The target was a DUF3168 domain-containing protein from Sphingomonas.

Target sequence: MTDLTGAVQRALFAALSPVGGLPPVYSEVPIGANDLPEYPFTLLGDDQVTEVGGKDASIEEHTVAIHVIYQSTTKLTVRAAQDLVKGALHLQPITAAGAKLSNPTFQSGNLVLMDDGATYVGTQNFKLFAQPAG

Starting minibinder sequence: SESELDEDEEYFRELLALARRVAKRRGLDIDEYVRPFARVLEKIENGEATREDYREFGNYLEFVLEHLEAQ

Folding the sequences together gives this model.
Amino acid sequence: MTDLTGAVQRALFAALSPVGGLPPVYSEVPIGANDLPEYPFTLLGDDQVTEVGGKDASIEEHTVAIHVIYQSTTKLTVRAAQDLVKGALHLQPITAAGAKLSNPTFQSGNLVLMDDGATYVGTQNFKLFAQPAG
Amino acid sequence: SESELDEDEEYFRELLALARRVAKRRGLDIDEYVRPFARVLEKIENGEATREDYREFGNYLEFVLEHLEAQ
């Protein structure tokens, strides 16, 4: 069995990294000087996986969270970043070596102001399907 | 528009018919493959499916057809 989660992560990174206007993309919270996060950033979040296809189940259904995280900004700015993420992923082809991937589809999203009154976390969930390439 | 919905619906129906024929030829249960879109199938039966529903389900059916042909 091929580990398709790594392929999905690489494909999402490749799709989002070149998007102009989007904060830099990471798979872990970027820690900068003084041990504080480097705001703003885009974070590849959790990937939840379910098998599809009955007894021939070689297709995985992936639901992946994409976060855009800002500090000291406005809701408008964060929503614009979320629009960029959706535009880059929804029904758009993405690729990674070792896997065949369906185009992701947007499932849901929210925008939360954290308890510190200054940090916005935008979260969007996308669904895509994956199988080994060979 | 209503014309764009009709086109997406027609394409979807052609994809589904093809997927059913391929699955039958291969002795596979197409219902297991389309299970992730069971709610959309209900919306289609009730005349409630949107253009996005057809586009998303069609997008998946293309992936399924490629998968079935690769095996």
């Amino acid at each position: 069995m091929t580990d398709l989660t790594g392929a999905v992560q690489r494909a999402l990174f490749a799709a989002l990294s070149p998007v102009g206007g989007l904060p830099p993309v990471y798979s872990e919270v970027p820690i900068g000087a003084n041990d504080l996060p480097e705001y703003p950033f885009t974070l590849l979040g959790d990937d939840q996986v379910t098998e599809v296809g009955g007894k021939d189940a070689s297709i995985e259904e992936h639901t992946v969270a994409i976060h855009v995280i800002y500090q000291s900004t406005t809701k408008l700015t964060v929503r614009a970043a979320q629009d960029l993420v959706k535009g880059a992923l929804h029904l758009q082809p993405i690729t990674a070596a070792g896997a065949k991937l369906s185009n992701p589809t947007f499932q849901s999203g929210n925008l939360v102001l954290m308890d510190d009154g200054a940090t916005y976390v935008g979260t969007q969930n996308f669904k895509l399907f994956a199988q080994p390439a060979g | 528009s209503e014309s764009e919905l009709d086109e997406d619906e027609e394409y979807f129906r052609e994809l589904l018919a093809l997927a059913r024929r391929v699955a039958k030829r291969r002795g596979l249960d197409i219902d297991e493959y389309v299970r992730p879109f069971a709610r959309v199938l209900e919306k289609i039966e009730n005349g409630e499916a949107t253009r996005e529903d057809y586009r998303e389900f069609g997008n998946y059916l293309e992936f399924v057809l490629e998968h079935l042909e690769a095996q």

Every structure and binding effect described here was predicted by computation, not measured.

The first step, E56→D in helix 4 of the binder, reduced predicted binding. Glutamate had rested against the target's H90 and T105. Aspartate, one carbon shorter, hydrogen-bonded to T105 but no longer reached H90, and the binder's E32 also lost contact with target G53. Since the charge was the same, reach probably mattered. The starting design remained the parent sequence.

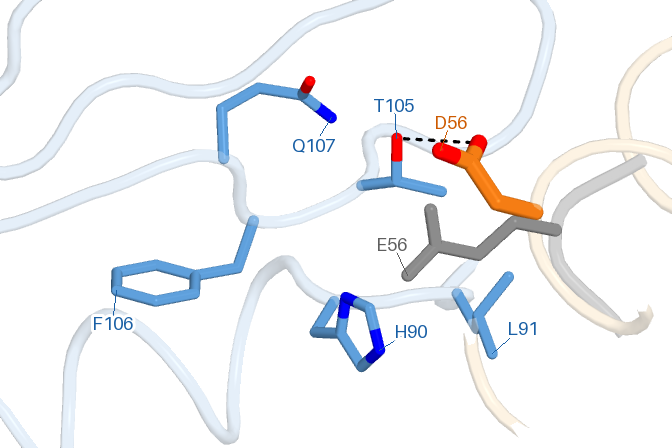
E56→D beside target H90 and T105, with the old side chain in gray, the new one in orange and target residues in blue. These views use one predicted model apiece and draw its polar contacts as dashes; the description keeps to bonds found in a majority of the models.

P36→F, in a binder loop, was expected to hurt badly. Proline had sat against V52 and F129 on the target's strands, whereas the variant had no reliable bound position. A large aromatic ring may not fit there, and the loop may have needed the restraint that proline puts on a backbone.

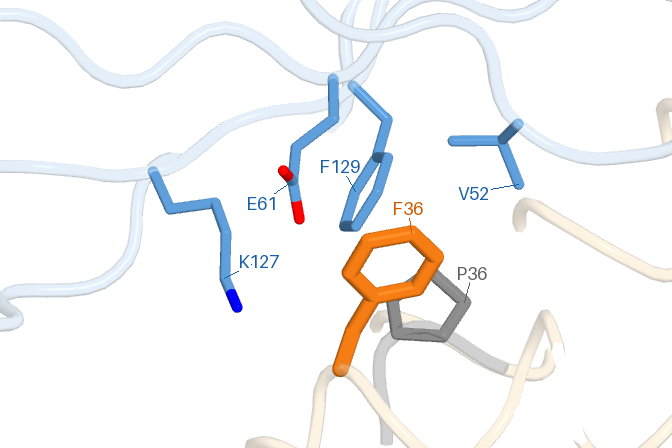
P36→F near target V52, E61, K127 and F129.

With Y33→R/P36→G/R55→K/Q71→L, the design was far less likely to bind, by the model. In the parent sequence, Y33 had touched target G53 and I59, P36 had met V52 and F129, and R55 had leaned on L91; Q71 had no steady partner. No convincing complex emerged, and the loss could not be assigned to any one substitution.

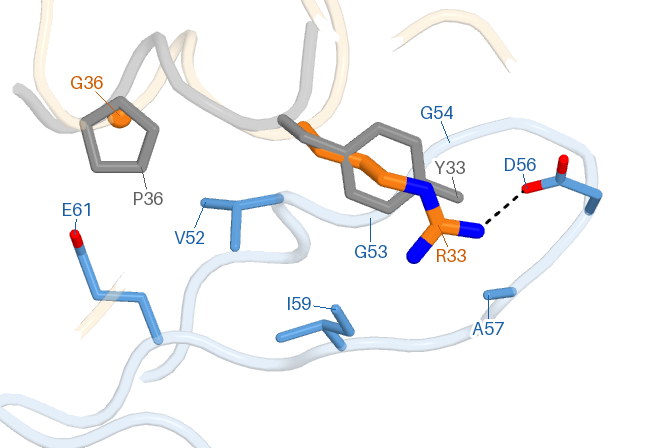
Y33→R and P36→G with target V52, G53, I59 and E61.

V64→L, in helix 4, improved predicted binding. Valine had made no lasting contact, while the longer leucine just grazed the target's I59. A backbone-to-backbone hydrogen bond also appeared between binder E32 and target G53, so the benefit may have come from a subtle reseating of the binder. This variant became the parent sequence.

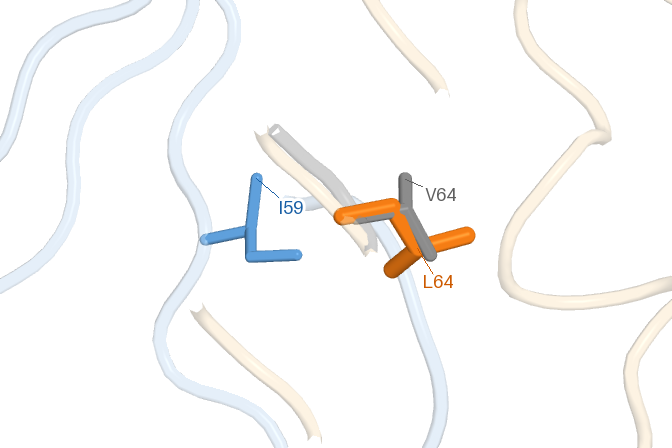
V64→L next to target I59.

The next step, L28→I/P36→S/Y60→M/L64→N, was expected to give a much weaker binder. It removed the proline lying against target V52, E61 and F129, the tyrosine ring against F129 and the leucine near I59; the binder's L28 had no regular contact. The variant could not be placed with confidence, perhaps because so much nonpolar surface changed at once.

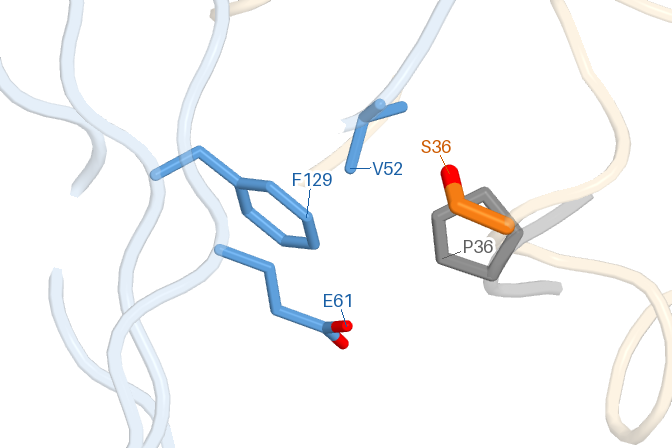
P36→S near target V52, E61 and F129, with the variant laid onto the earlier design's pose.

Predicted binding fell sharply with P36→E. Where proline had fitted against the target's V52, E61 and F129, glutamate brought a negative charge close to that of E61. The backbone hydrogen bond between binder E32 and target G53 disappeared too. Repulsion plausibly added to the cost of losing proline's compact shape.

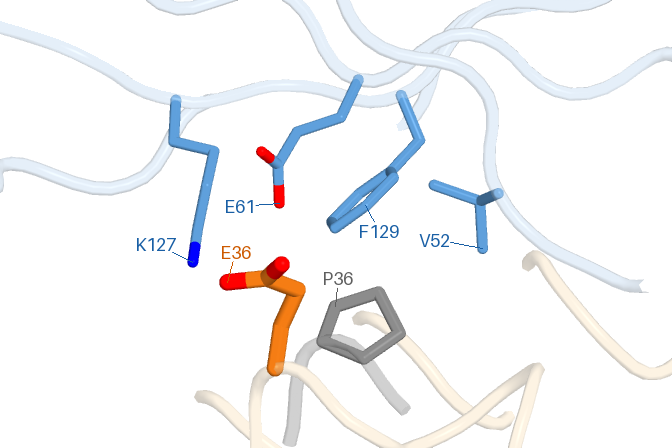
P36→E with target V52, E61, K127 and F129.

P36→I/E52→D/N59→Q/Y60→N made binding much less likely, by the model. The binder's P36 and Y60 had both touched target F129, while its E52 had hydrogen-bonded to target H90 and its N59 to target N103. Nonpolar contacts and hydrogen-bonding groups thus changed together, and without a dependable structure their effects could not be separated.

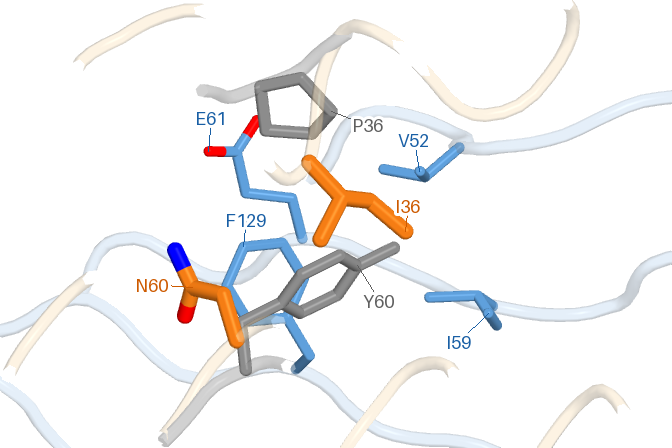
P36→I and Y60→N overlaid on the earlier design's pose, near target V52, I59, E61 and F129.

E56→L greatly reduced predicted binding. Glutamate had lain against the target's T105, and the leucine variant found no well-defined way to dock. Like aspartate, leucine branches closer to the backbone than glutamate does, which suggested that this spot suited a longer, more slender side chain.

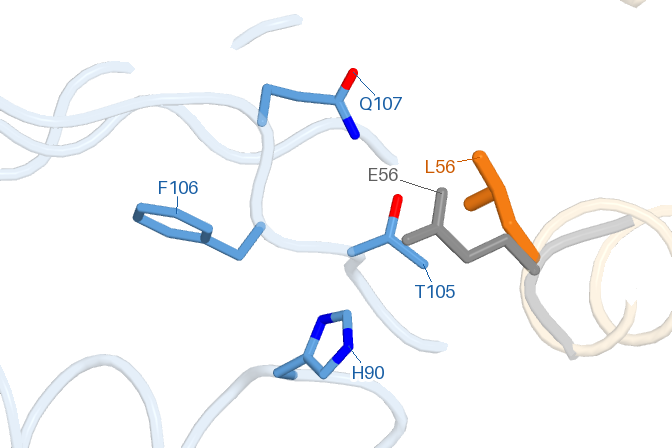
E56→L placed on the earlier design's pose, beside target H90, T105, F106 and Q107.

The helix 4 substitution Y60→V was expected to hurt severely. Tyrosine had pressed against the target's F129, and with valine the binder's placement became uncertain. A short, branched side chain probably could not replace a contact between two aromatic residues, and valine is also a relatively poor helix former.

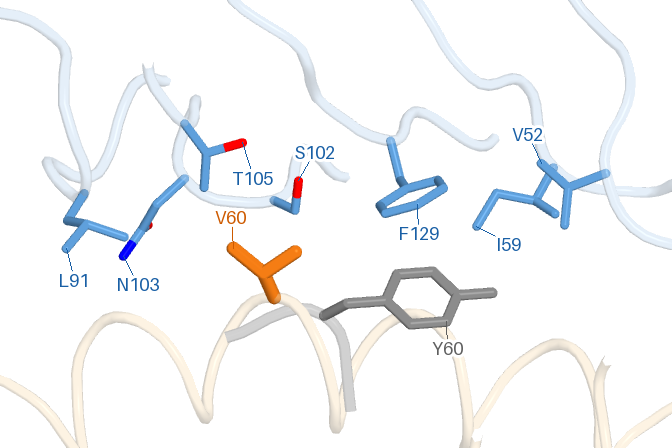
Y60→V with target residues including V52, I59 and F129.

E32→Q/Y33→E/R55→D/N59→S was expected to yield a far weaker binder. In helix 2, E32 and Y33 had met target G53, with Y33 also on I59. In helix 4, R55 and N59 had covered target L91, and N59 had hydrogen-bonded to N103. Both patches were altered, and no trustworthy complex remained to show which mattered more.

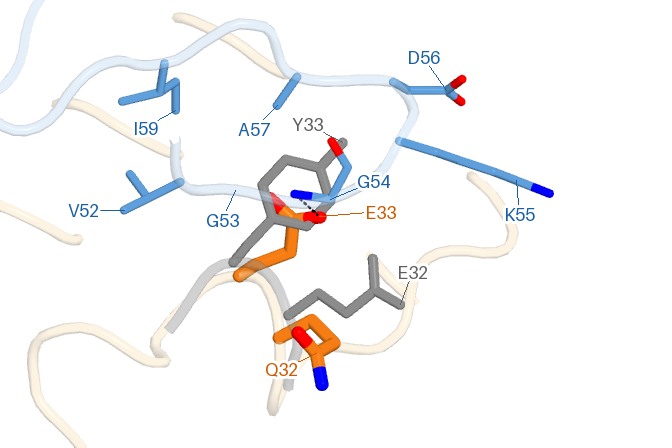
Y33→E and E32→Q near target G53, G54, D56, A57 and I59.

H67→F, late in helix 4, was expected to help. Histidine had touched the target's I59 and Q131 and hydrogen-bonded to the latter. Phenylalanine kept both neighbours without that bond, so a nonpolar ring beside I59 seemed to be worth more than the polar interaction. F67 joined L64 in the parent sequence.

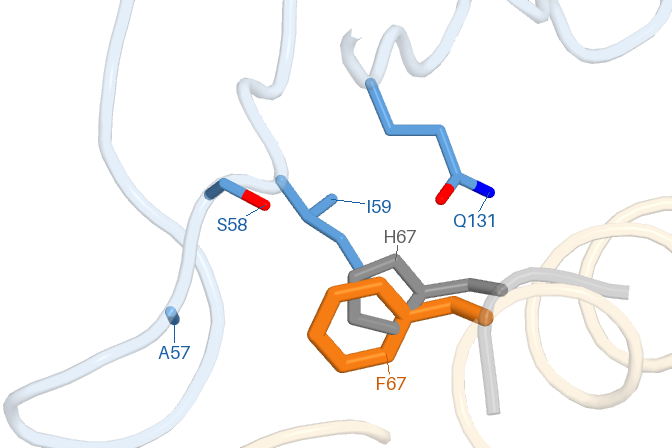
H67→F beside target A57, S58, I59 and Q131.

Predicted binding was essentially unchanged by D53→E. Neither acidic side chain made a steady contact with the target from this helix 4 position, so the extra carbon apparently had little to act on. The parent sequence kept D53.

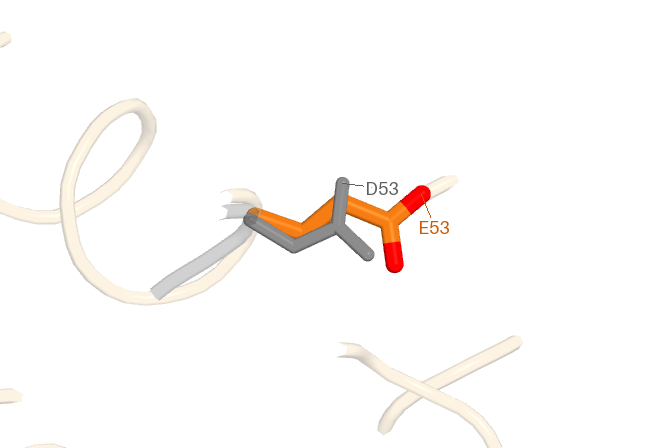
D53→E, with no target residue close enough to be drawn.

After E32→T/Y60→M/F63→T/F67→H, the design was much less likely to bind, by the model. The binder's F63 had nestled among target I59, L101, S102, F129, A130 and Q131, a surface that threonine could hardly cover. That made it a reasonable suspect, but the residues facing target G53, F129 and Q131 at the other positions changed too, and no reliable complex was obtained.

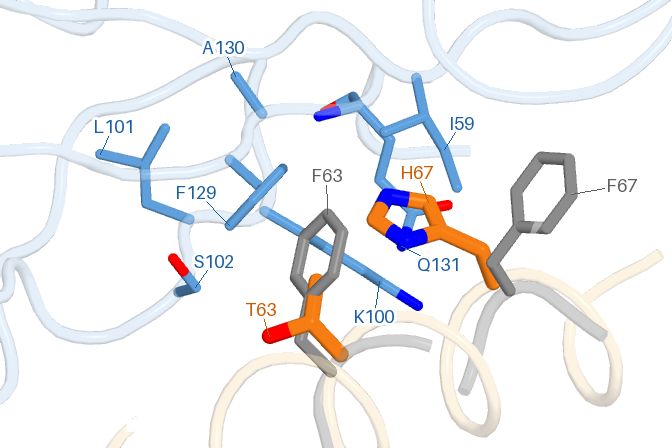
F63→T and F67→H laid onto the earlier design's pose, near target I59, L101, F129 and Q131.

Y33→F, in helix 2, caused a large drop in predicted binding. Tyrosine had touched G53 and A57 in a target loop, along with I59. Phenylalanine kept I59 but traded the loop for V52 and F129. The two side chains differ only by a hydroxyl, so that group probably helped hold the ring against the loop.

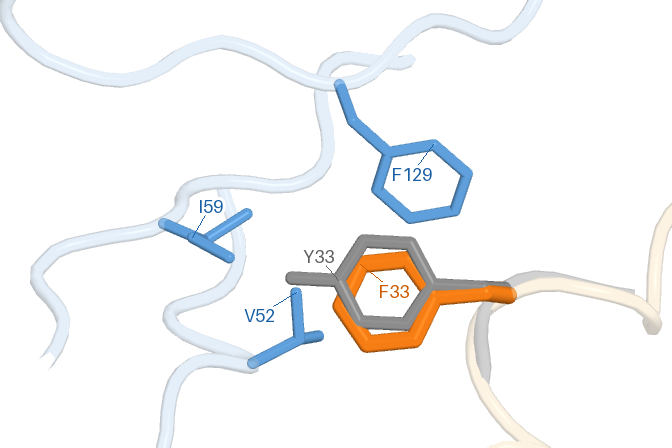
Y33→F with target V52, I59 and F129, the old binder laid onto the new pose.

E56→M was expected neither to help nor to hurt appreciably. Methionine lay against the target's H90 and T105, just as glutamate had. Taken with the aspartate and leucine results, this suggested that the position needed length without early branching, and that charge was dispensable. The parent sequence retained E56.

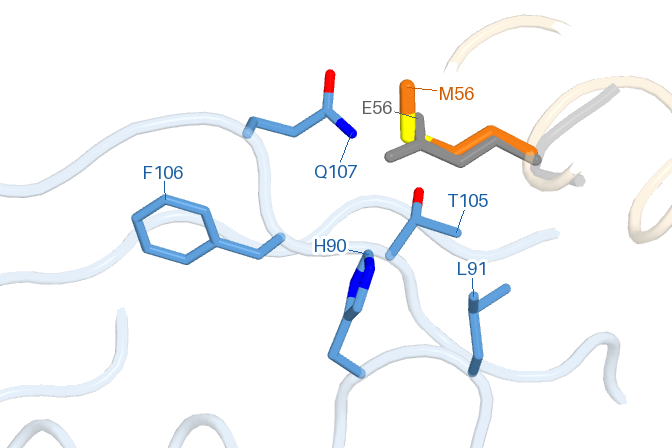
E56→M near target H90, L91 and T105.

With N59→M in helix 4, predicted binding was strongly reduced. Methionine still touched the target's L91 and N103, but it lost asparagine's hydrogen bonds to the backbone and side chain of N103. Binder R55 also slipped off L91. A new hydrogen bond from the backbone of binder F63 to target Q131 did not compensate, which pointed to the asparagine amide as an anchor.

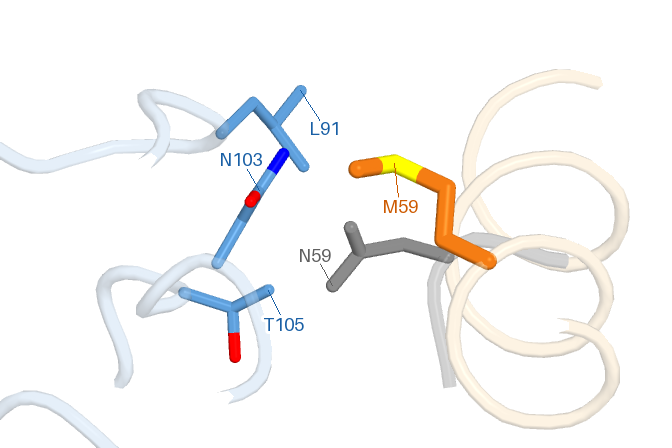
N59→M beside target L91, N103 and T105.

F37→Y/L65→I/E66→D/A70→E was expected to produce a stronger binder. The binder's E66 had only brushed target K100 and its A70 had no steady partner, but D66 and E70, about a helical turn apart, both formed salt bridges with that lysine. Loop residue 37 stayed against target F129, and residue 65 still made no lasting contact. The charge pairing was a plausible explanation, although no substitution was tested alone. All four entered the parent sequence.

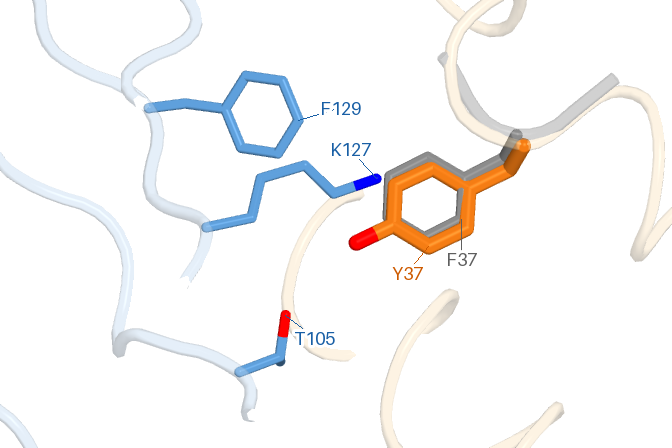
F37→Y with target T105, K127 and F129.

E52→Y/R55→I/F67→S/E70→D was expected to hurt a great deal. The binder's F67 had spread over target A57, S58, I59 and Q131, and its E70 had paired with K100; R55 had rested on target L91, with E52 skimming H90 and L91. The variant had no clear bound arrangement. Losing the ring may have been costly, but the other substitutions could also have contributed.

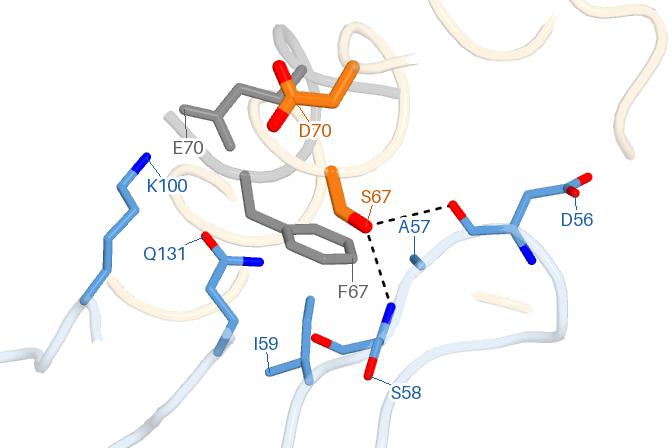
F67→S and E70→D near target A57, S58, I59, K100 and Q131.

Y60→W left the design far less likely to bind, by the model. Tryptophan kept tyrosine's contact with target F129 and added V52 and I59, while binder F63 gained a contact with target K100. However, binder E32 lost its backbone hydrogen bond to G53, and binder D66 its salt bridge to K100. The bulkier ring seemed to gain local contact by unsettling the rest of the interface.

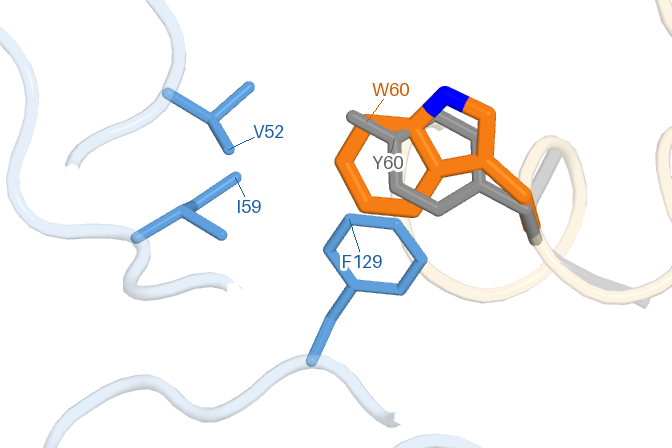
Y60→W beside target V52, I59 and F129.

The best design overall carried F37→Y/V64→L/L65→I/E66→D/H67→F/A70→E. Its predicted binding was greatly improved over the start, and its interface was modelled with confidence.

Final sequence: SESELDEDEEYFRELLALARRVAKRRGLDIDEYVRPYARVLEKIENGEATREDYREFGNYLEFLIDFLEEQ

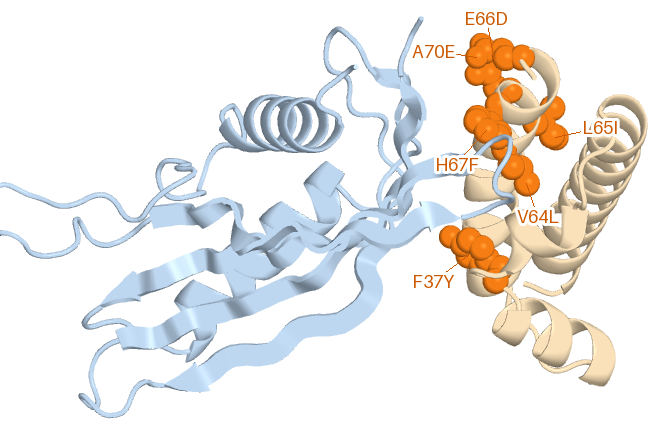
The whole final complex, with the target in pale blue, the binder in pale orange and the side chains that differ from the start as orange spheres.

Taken together, the predictions favored a binder that covered the target's nonpolar V52, I59 and F129 with rings of well-matched size. That meant proline at binder position 36, tyrosine at 60 and phenylalanine at 67, supported by leucine at 64. The binder's F63 lay at the heart of this patch and its Y37 also met F129, though neither position was tested alone.

Around that core, they favored tyrosine at 33, which in the final complex hydrogen-bonded to the backbone of target A57, next to the backbone bond between binder E32 and target G53. They also favored asparagine at 59 to pair with target N103, and a long side chain such as glutamate or methionine at 56 to reach target H90 and T105. Acidic residues at 66 and 70 complemented target K100, with the caveat that they arrived as part of a group.

The changes to avoid, by the model, were replacing the binder's P36, including with an acid beside target E61, shortening residue 56 or branching it early, and making residue 60 much smaller or bulkier. Removing the polar groups of binder Y33 or N59 was also predicted to be very costly, even when the replacement still touched the target.